User: Which surface of the target does this minibinder cover? The target is a Barwin-like endoglucanase from Physalacriaceae, and the binder has 75 residues.

Target sequence: MQLPTKLTLLALASSVFASPALQARSETGIAYYGFENSTMTACGIYSNDTDFIVGLSTDYVNWENRDNCFKNVTVSLTDDPSTSVEVTVTDACKDCGDSANVYLSVAAFEALGVLSVGKLNVTWAFVDGSN

Starting binder: DENEEAYIFKRIFEKIADQDERLSKLPYKEQNKINRKLYKEYKKYVKKNGLEGLSDEEIAEIIEELVEEELKRRQ

Modelled complex:
Amino acid sequence: MQLPTKLTLLALASSVFASPALQARSETGIAYYGFENSTMTACGIYSNDTDFIVGLSTDYVNWENRDNCFKNVTVSLTDDPSTSVEVTVTDACKDCGDSANVYLSVAAFEALGVLSVGKLNVTWAFVDGSN
Amino acid sequence: DENEEAYIFKRIFEKIADQDERLSKLPYKEQNKINRKLYKEYKKYVKKNGLEGLSDEEIAEIIEELVEEELKRRQ
Repeated sequence: MQLPTKLTLLALASSVFASPALQARSETGIAYYGFENSTMTACGIYSNDTDFIVGLSTDYVNWENRDNCFKNVTVSLTDDPSTSVEVTVTDACKDCGDSANVYLSVAAFEALGVLSVGKLNVTWAFVDGSN
Repeated sequence: DENEEAYIFKRIFEKIADQDERLSKLPYKEQNKINRKLYKEYKKYVKKNGLEGLSDEEIAEIIEELVEEELKRRQ
């Protein structure tokens, strides 16, 4: 019984392994909160503050580029990374000021802190390998 | 579909608002309030007049008229 001599790495289709350069890039900025109920978002859906959602700066989401719409993002407290929430990108934040700033739904913000603080220092990244 | 129509309207409204300082200087929450109000007016207008298959340019012309009416009401 012979082993086929062509079993060798013709699986060069090894199809290029996912490279480390595909790691999600993180940003550190300010999180605000408050989605407007019944308002159409830049990703083309209506969203509510009871959802777990985020609006990103126009560098990431705008009318000309919606490739980041519906991606998942992990948002964590910069000072306490074990405090985090996963949110879905649904909107553009036109008044965030800095490209690293975001606005969260009320539900998502409350997962990180109390509303009375008004804003949080956060670190966020797209979730790699999301199915 | 209804979500698609609302999305197209908002996309065009925001392009118009970005080019009109009377709108772009307003807080974004106020711009969104105007967008929601004018979308309702737009829907009534197109239904009343039996308009179908409007191009982005035709929608923009309607939005510009609705914006002028709204800004007059605010004066």

Model: It covers a surface made mostly of loops. The binder's first helix lies against target M40, W63 and R66 and pairs two acidic side chains with target K94. Its third helix meets target E36, S38 and T39 and also reaches K94. All structures and binding effects here are computed, with no measurement behind them. Each trial is compared with the baseline, the best design so far.

User: What happens with K29R+N32D?

Model: Binder K29 rests against target E36, while binder N32 hydrogen-bonds to that glutamate and touches target T39. Predicted binding is much weaker with the pair, and no reliable pose emerges. Aspartate might repel the glutamate, but neither replacement is tested alone.

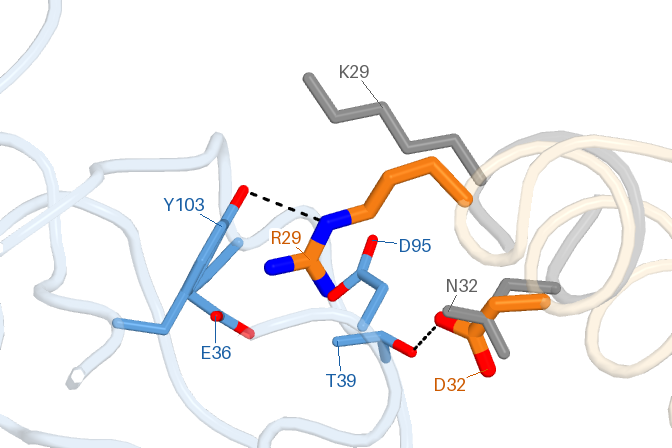
K29R+N32D near target E36 and T39, with old side chains gray, new ones orange and target residues blue. Here and below, any dashes link polar atoms that lie close in one sampled model; the text counts only contacts that most of the models share.

User: And R11S+N32Y?

Model: Binder R11 lies against target W63, and binder N32 against target E36 and T39. Predicted binding weakens greatly, leaving the binder's placement uncertain. Serine may cover the tryptophan poorly, or tyrosine may crowd the loop.

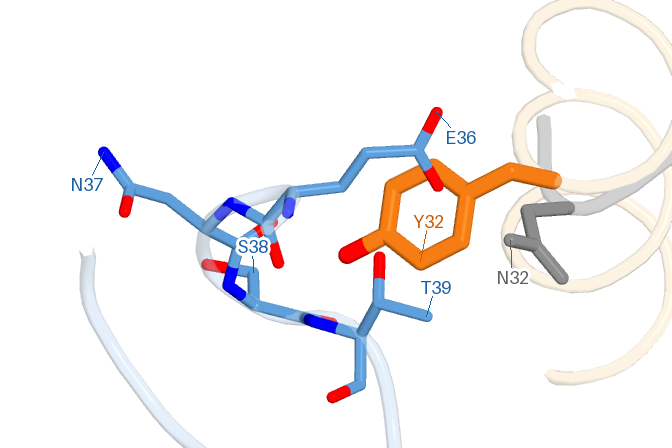
N32Y overlaid on the baseline pose, beside target E36 and T39.

User: What does R36A do?

Model: Binder R36, in the third helix, forms a salt bridge with target E36, touches target S38 and hydrogen-bonds to target T39. Predicted binding is stronger with alanine, so this becomes the baseline. Binder A36 still touches target S38. Elsewhere, binder K10 gains a hydrogen bond to target T39, binder N3 moves from target Y46 to M40, and binder K33 meets target E36, which loses its contact with binder K29 and its hydrogen bond to binder N32. A small nonpolar side chain may let the helices settle better, outweighing the lost salt bridge.

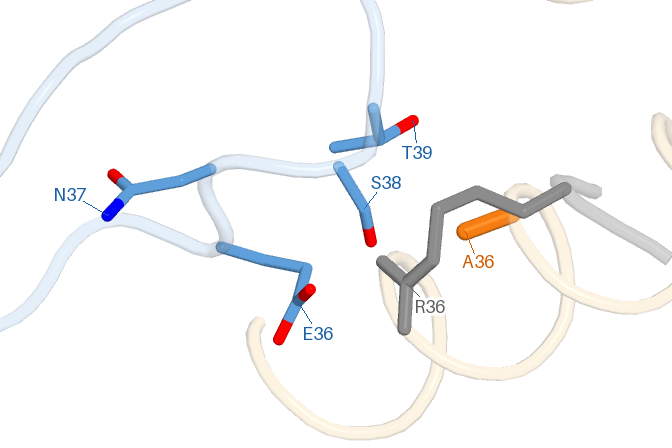
R36A beside target E36, S38 and T39.

User: How does N3L fare?

Model: Binder N3, early in the first helix, now touches target M40. The replacement makes predicted binding much weaker. Leucine reaches both target M40 and Y46, so the contacts do not explain the loss.

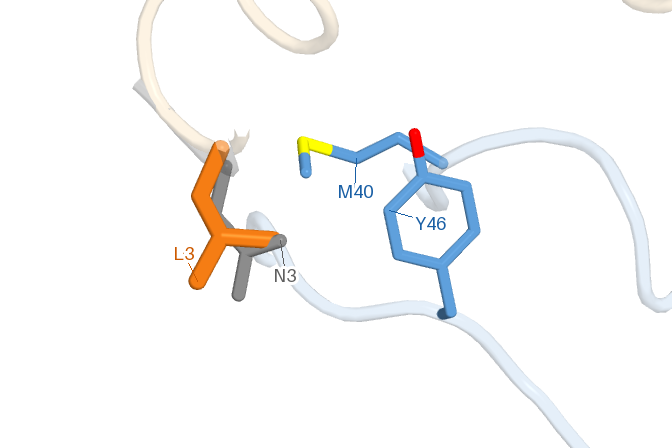
N3L with target M40 and Y46.

User: What about N35Y?

Model: Binder N35 hydrogen-bonds from the third helix to target T39. Predicted binding is far weaker, with no dependable pose. A bulky ring probably cannot reproduce the short amide's bond in that space.

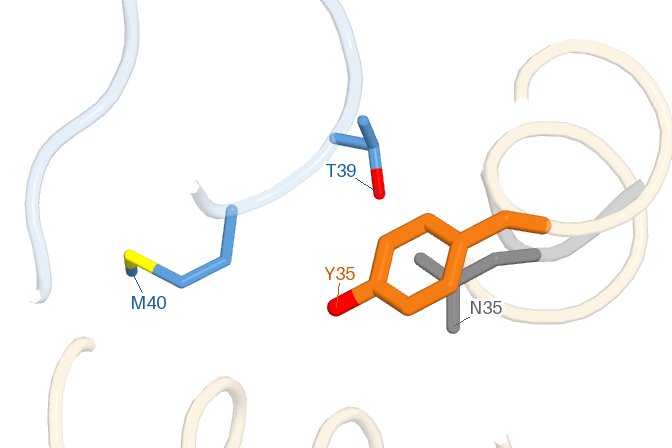
N35Y overlaid on the baseline pose, near target T39 and M40.

User: What comes of Y7W+K72E?

Model: Binder Y7 sits among target M40, G44, W63 and R66, hydrogen-bonding to the arginine. Binder K72, in the fourth helix, makes no lasting target contact. Predicted binding is stronger, and both replacements join R36A in the baseline. Binder W7 keeps those neighbors but hydrogen-bonds to the backbone of target A42 instead. Binder R11 gains a salt bridge with target E64, while binder K10 stops packing against target M40. The larger ring plausibly fills the site better, though the trial cannot separate its effect from that of K72E.

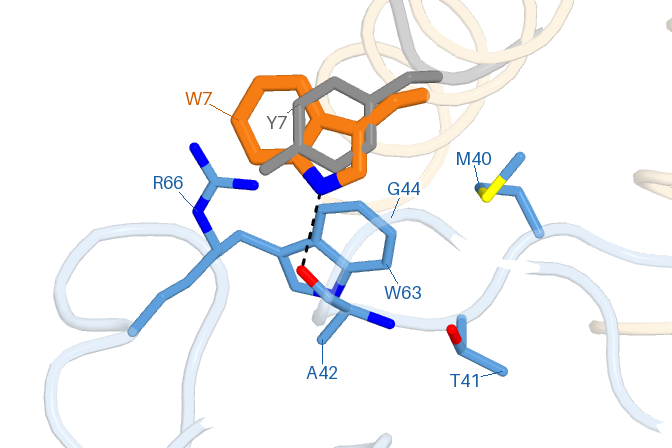
Y7W among target M40, A42, G44, W63 and R66.

User: And E14G+Y28E?

Model: Binder E14 touches target W63 and forms a salt bridge with target K94; binder Y28 lies against target K94 and D95. This pair gives much weaker predicted binding and no trustworthy pose. Glycine removes a charge and may loosen the helix, while the new glutamate could repel target D95.

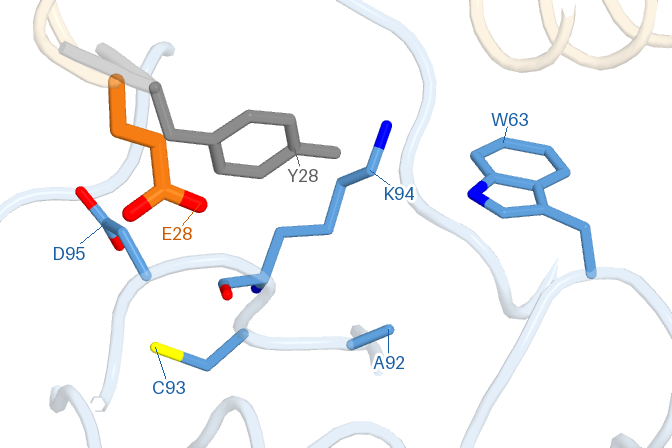
Y28E overlaid on the baseline pose, near target K94 and D95.

User: What does A36S change?

Model: Binder A36 nestles against target S38 and T39. Predicted binding becomes much weaker, even though serine hydrogen-bonds to the backbone of target S38. That bond may not repay the cost of taking water away from the hydroxyl.

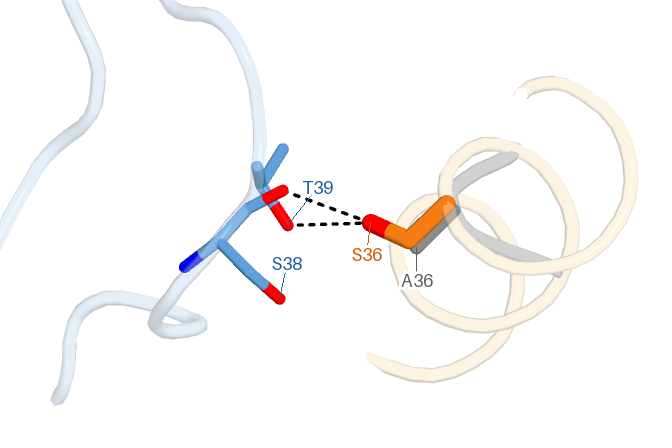
A36S beside target S38 and T39.

User: How about Y28L+N35Q?

Model: Binder Y28 contacts target K94 and D95, and binder N35 hydrogen-bonds to target T39. Predicted binding is far weaker, and the pose is unresolved. Losing the flat ring or lengthening the amide could each spoil the fit.

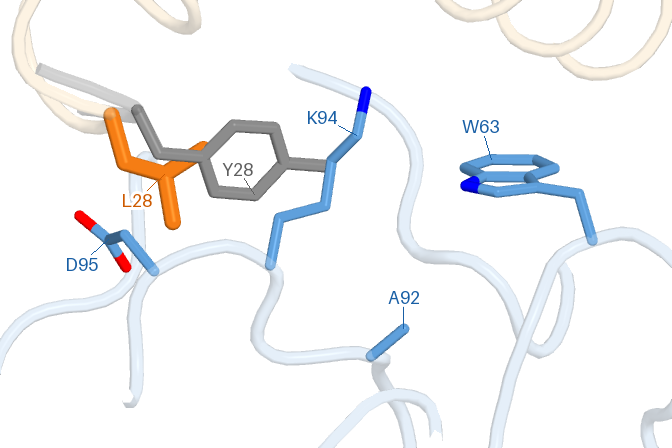
Y28L overlaid on the baseline pose, near target K94 and D95.

User: What happens with K10R?

Model: Binder K10, in the first helix, hydrogen-bonds to target T39 and the backbone of target M40, and touches target W63. Predicted binding is weaker. Arginine keeps the backbone bond and lies against target M40 and W63, but target T39 loses its bonds to binder positions 10 and 35, and binder N32 leaves target E36. The broader charged group seems to disturb this polar network.

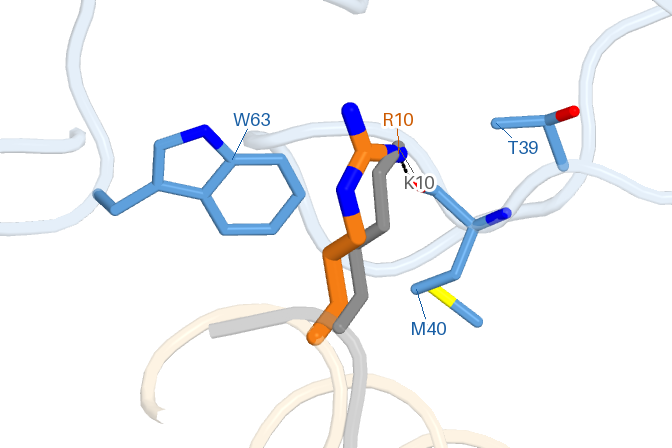
K10R with target T39, M40 and W63.

User: And W7F+A36G?

Model: Binder W7 sits by target M40 and W63 and bonds to target A42; binder A36 touches target S38 and T39. Together the replacements weaken predicted binding greatly. Phenylalanine occupies the same site without the hydrogen bond, and glycine only grazes the loop. Both salt bridges to target E64, from binder R11 and K15, also disappear. Either smaller side chain could be responsible.

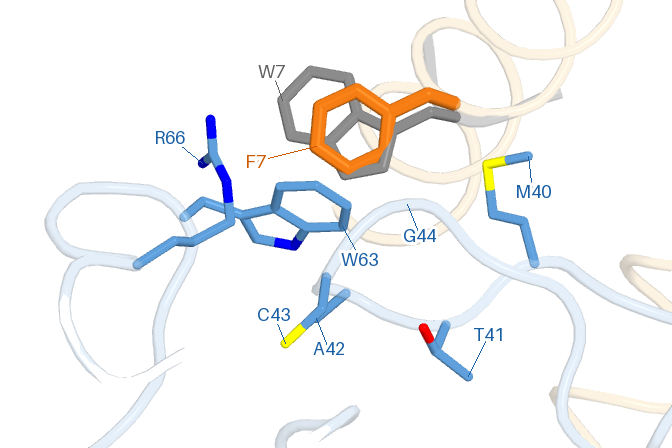
W7F among target M40, A42, W63 and R66.

User: What does A6M do?

Model: Binder A6, in the first helix, touches target M40. Predicted binding is much weaker, with no reliable placement. There is probably room for a methyl group here but not for a long side chain.

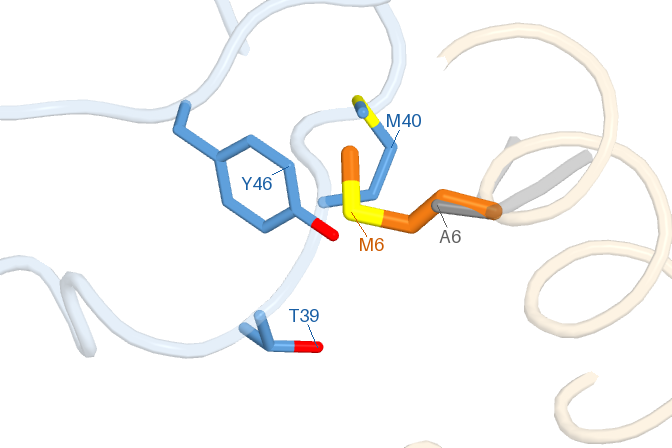
A6M overlaid on the baseline pose, near target M40 and Y46.

User: How does R11Y fare?

Model: Binder R11 lies along target W63 and pairs with target E64. Tyrosine gives much weaker predicted binding. It still touches the tryptophan but cannot form the salt bridge, and binder K15 loses its bridge too. Positive charge facing target E64 appears to matter.

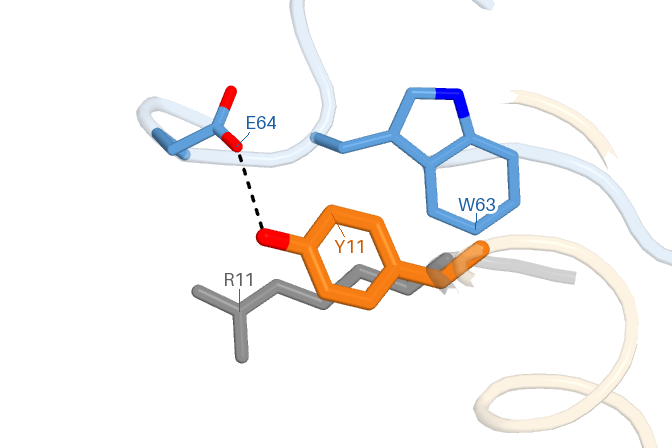
R11Y beside target W63 and E64.

User: What about K29I+N32Q?

Model: Binder K29 now just brushes target G34, while binder N32 rests on target E36 and T39. Predicted binding turns out far weaker. Isoleucine makes no consistent contact, glutamine only skims target T39 and D91, and the bridges to target E64 are lost. The longer amide may fit poorly, though K29I could contribute.

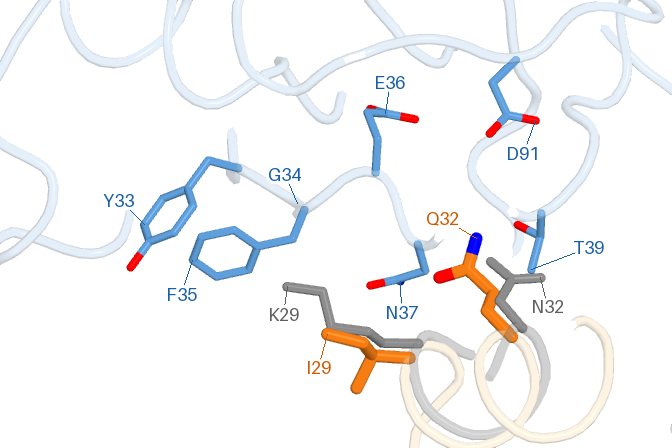
K29I+N32Q near target G34, E36, T39 and D91.

User: And K15N+A36T?

Model: Binder K15 pairs with target E64, and binder A36 touches target S38 and T39. The result is much weaker predicted binding and an uncertain pose. The lost charge may matter, as may threonine's polar, branched side chain against the loop.

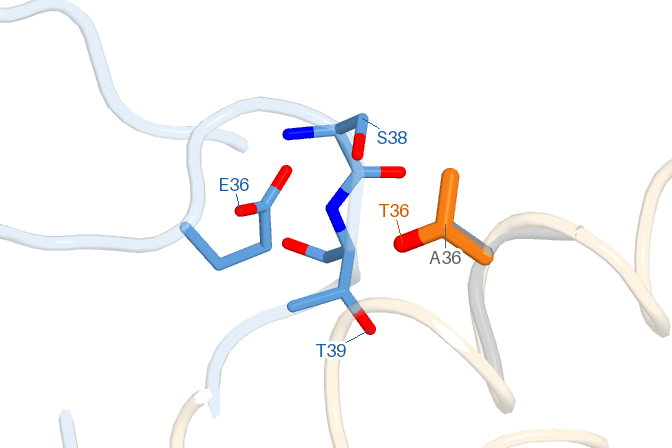
A36T overlaid on the baseline pose, beside target S38 and T39.

User: What comes of R11T+Y39G?

Model: Binder R11 contacts target W63 and E64, while binder Y39 lightly touches target Y46. Predicted binding is much weaker, without a dependable pose. Threonine cannot supply the salt bridge, and glycine may destabilize the third helix.

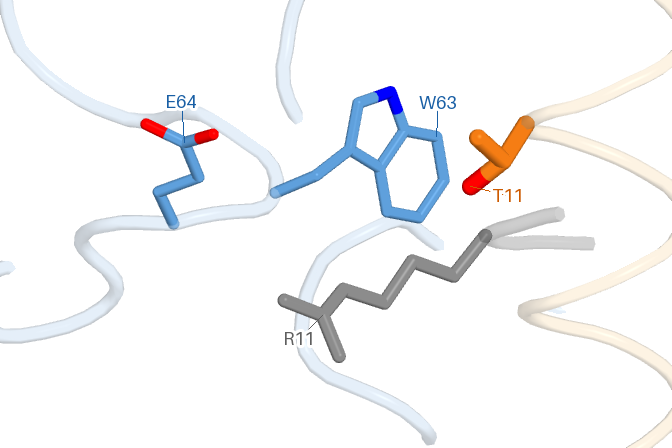
R11T with target W63 and E64.

User: What does Y28F change?

Model: Binder Y28 lies against target K94 and D95, and its backbone hydrogen-bonds to the aspartate. Removing the hydroxyl makes predicted binding much weaker. Phenylalanine retains these contacts, so they offer no explanation. Farther away, the bridges to target E64 and the bond from binder K10 to target T39 vanish, suggesting a shift of the binder.

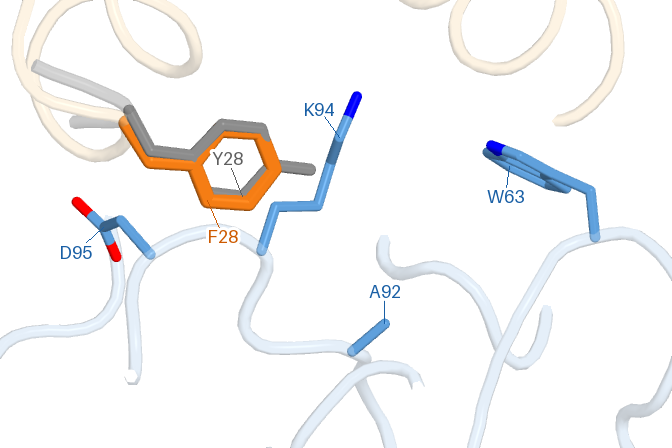
Y28F beside target K94 and D95.

User: How about N32Q+A36L?

Model: Binder N32 touches target E36 and T39, and binder A36 touches target S38 and T39. Predicted binding is weaker. Both new side chains make only glancing contact around target N37, and binder N35 loses its bond to target T39. Their added bulk may hold the helix off the loop.

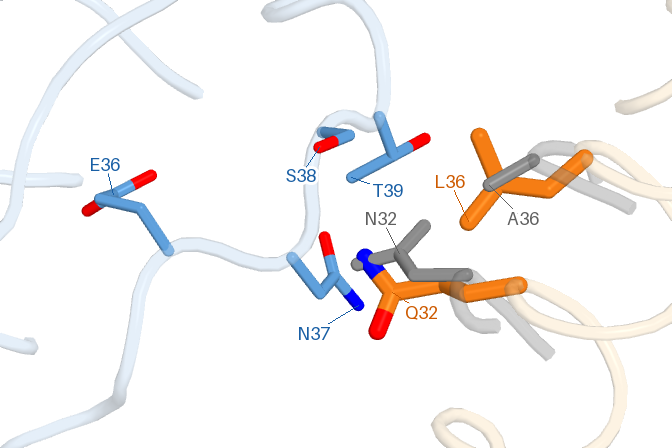
N32Q+A36L near target N37, S38 and T39.

User: And E14R+D18K?

Model: Binder E14 and D18 both form salt bridges with target K94. Reversing their charges leaves predicted binding far weaker and the pose undetermined. Repulsion from that lysine is the likely cause.

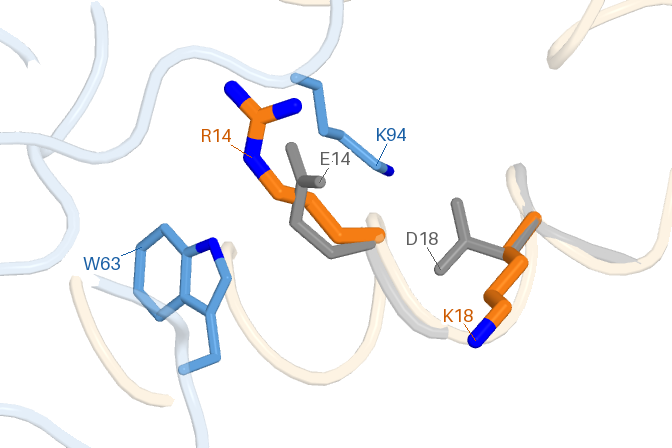
E14R+D18K overlaid on the baseline pose, near target W63 and K94.

User: Which design is best overall?

Model: The one carrying Y7W+R36A+K72E, whose predicted binding is much stronger than the starting binder's.

Final binder: DENEEAWIFKRIFEKIADQDERLSKLPYKEQNKINAKLYKEYKKYVKKNGLEGLSDEEIAEIIEELVEEELERRQ

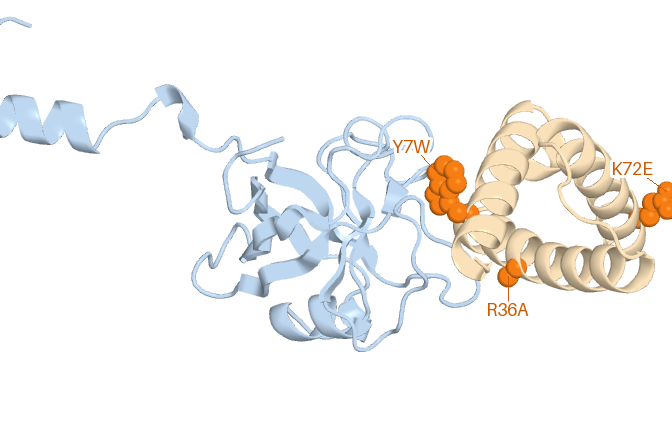
The whole final complex, with the target pale blue, the binder pale orange and the Y7W+R36A+K72E side chains as orange spheres.

User: What does this target want from a binder?

Model: On the binder's first helix, the predictions favor a large aromatic hydrogen-bond donor at position 7, among target M40, A42, W63 and R66, although tryptophan is never tested as a lone replacement. They also favor matched charges: binder R11 and K15 opposite target E64, and binder E14 and D18 opposite target K94. Near target T39 and M40, they prefer binder N3, a small A6, and lysine over arginine at position 10.

On the third helix, they favor tyrosine at 28 against target K94 and D95, short amides at 32 and 35 by target T39, and alanine at 36 beside target S38. They argue against bulk at binder positions 6, 32, 35 and 36, a hydroxyl at 36, and removing or reversing the charges facing target E64 and K94. Even conservative replacements such as Y28F and K10R weaken predicted binding on this surface.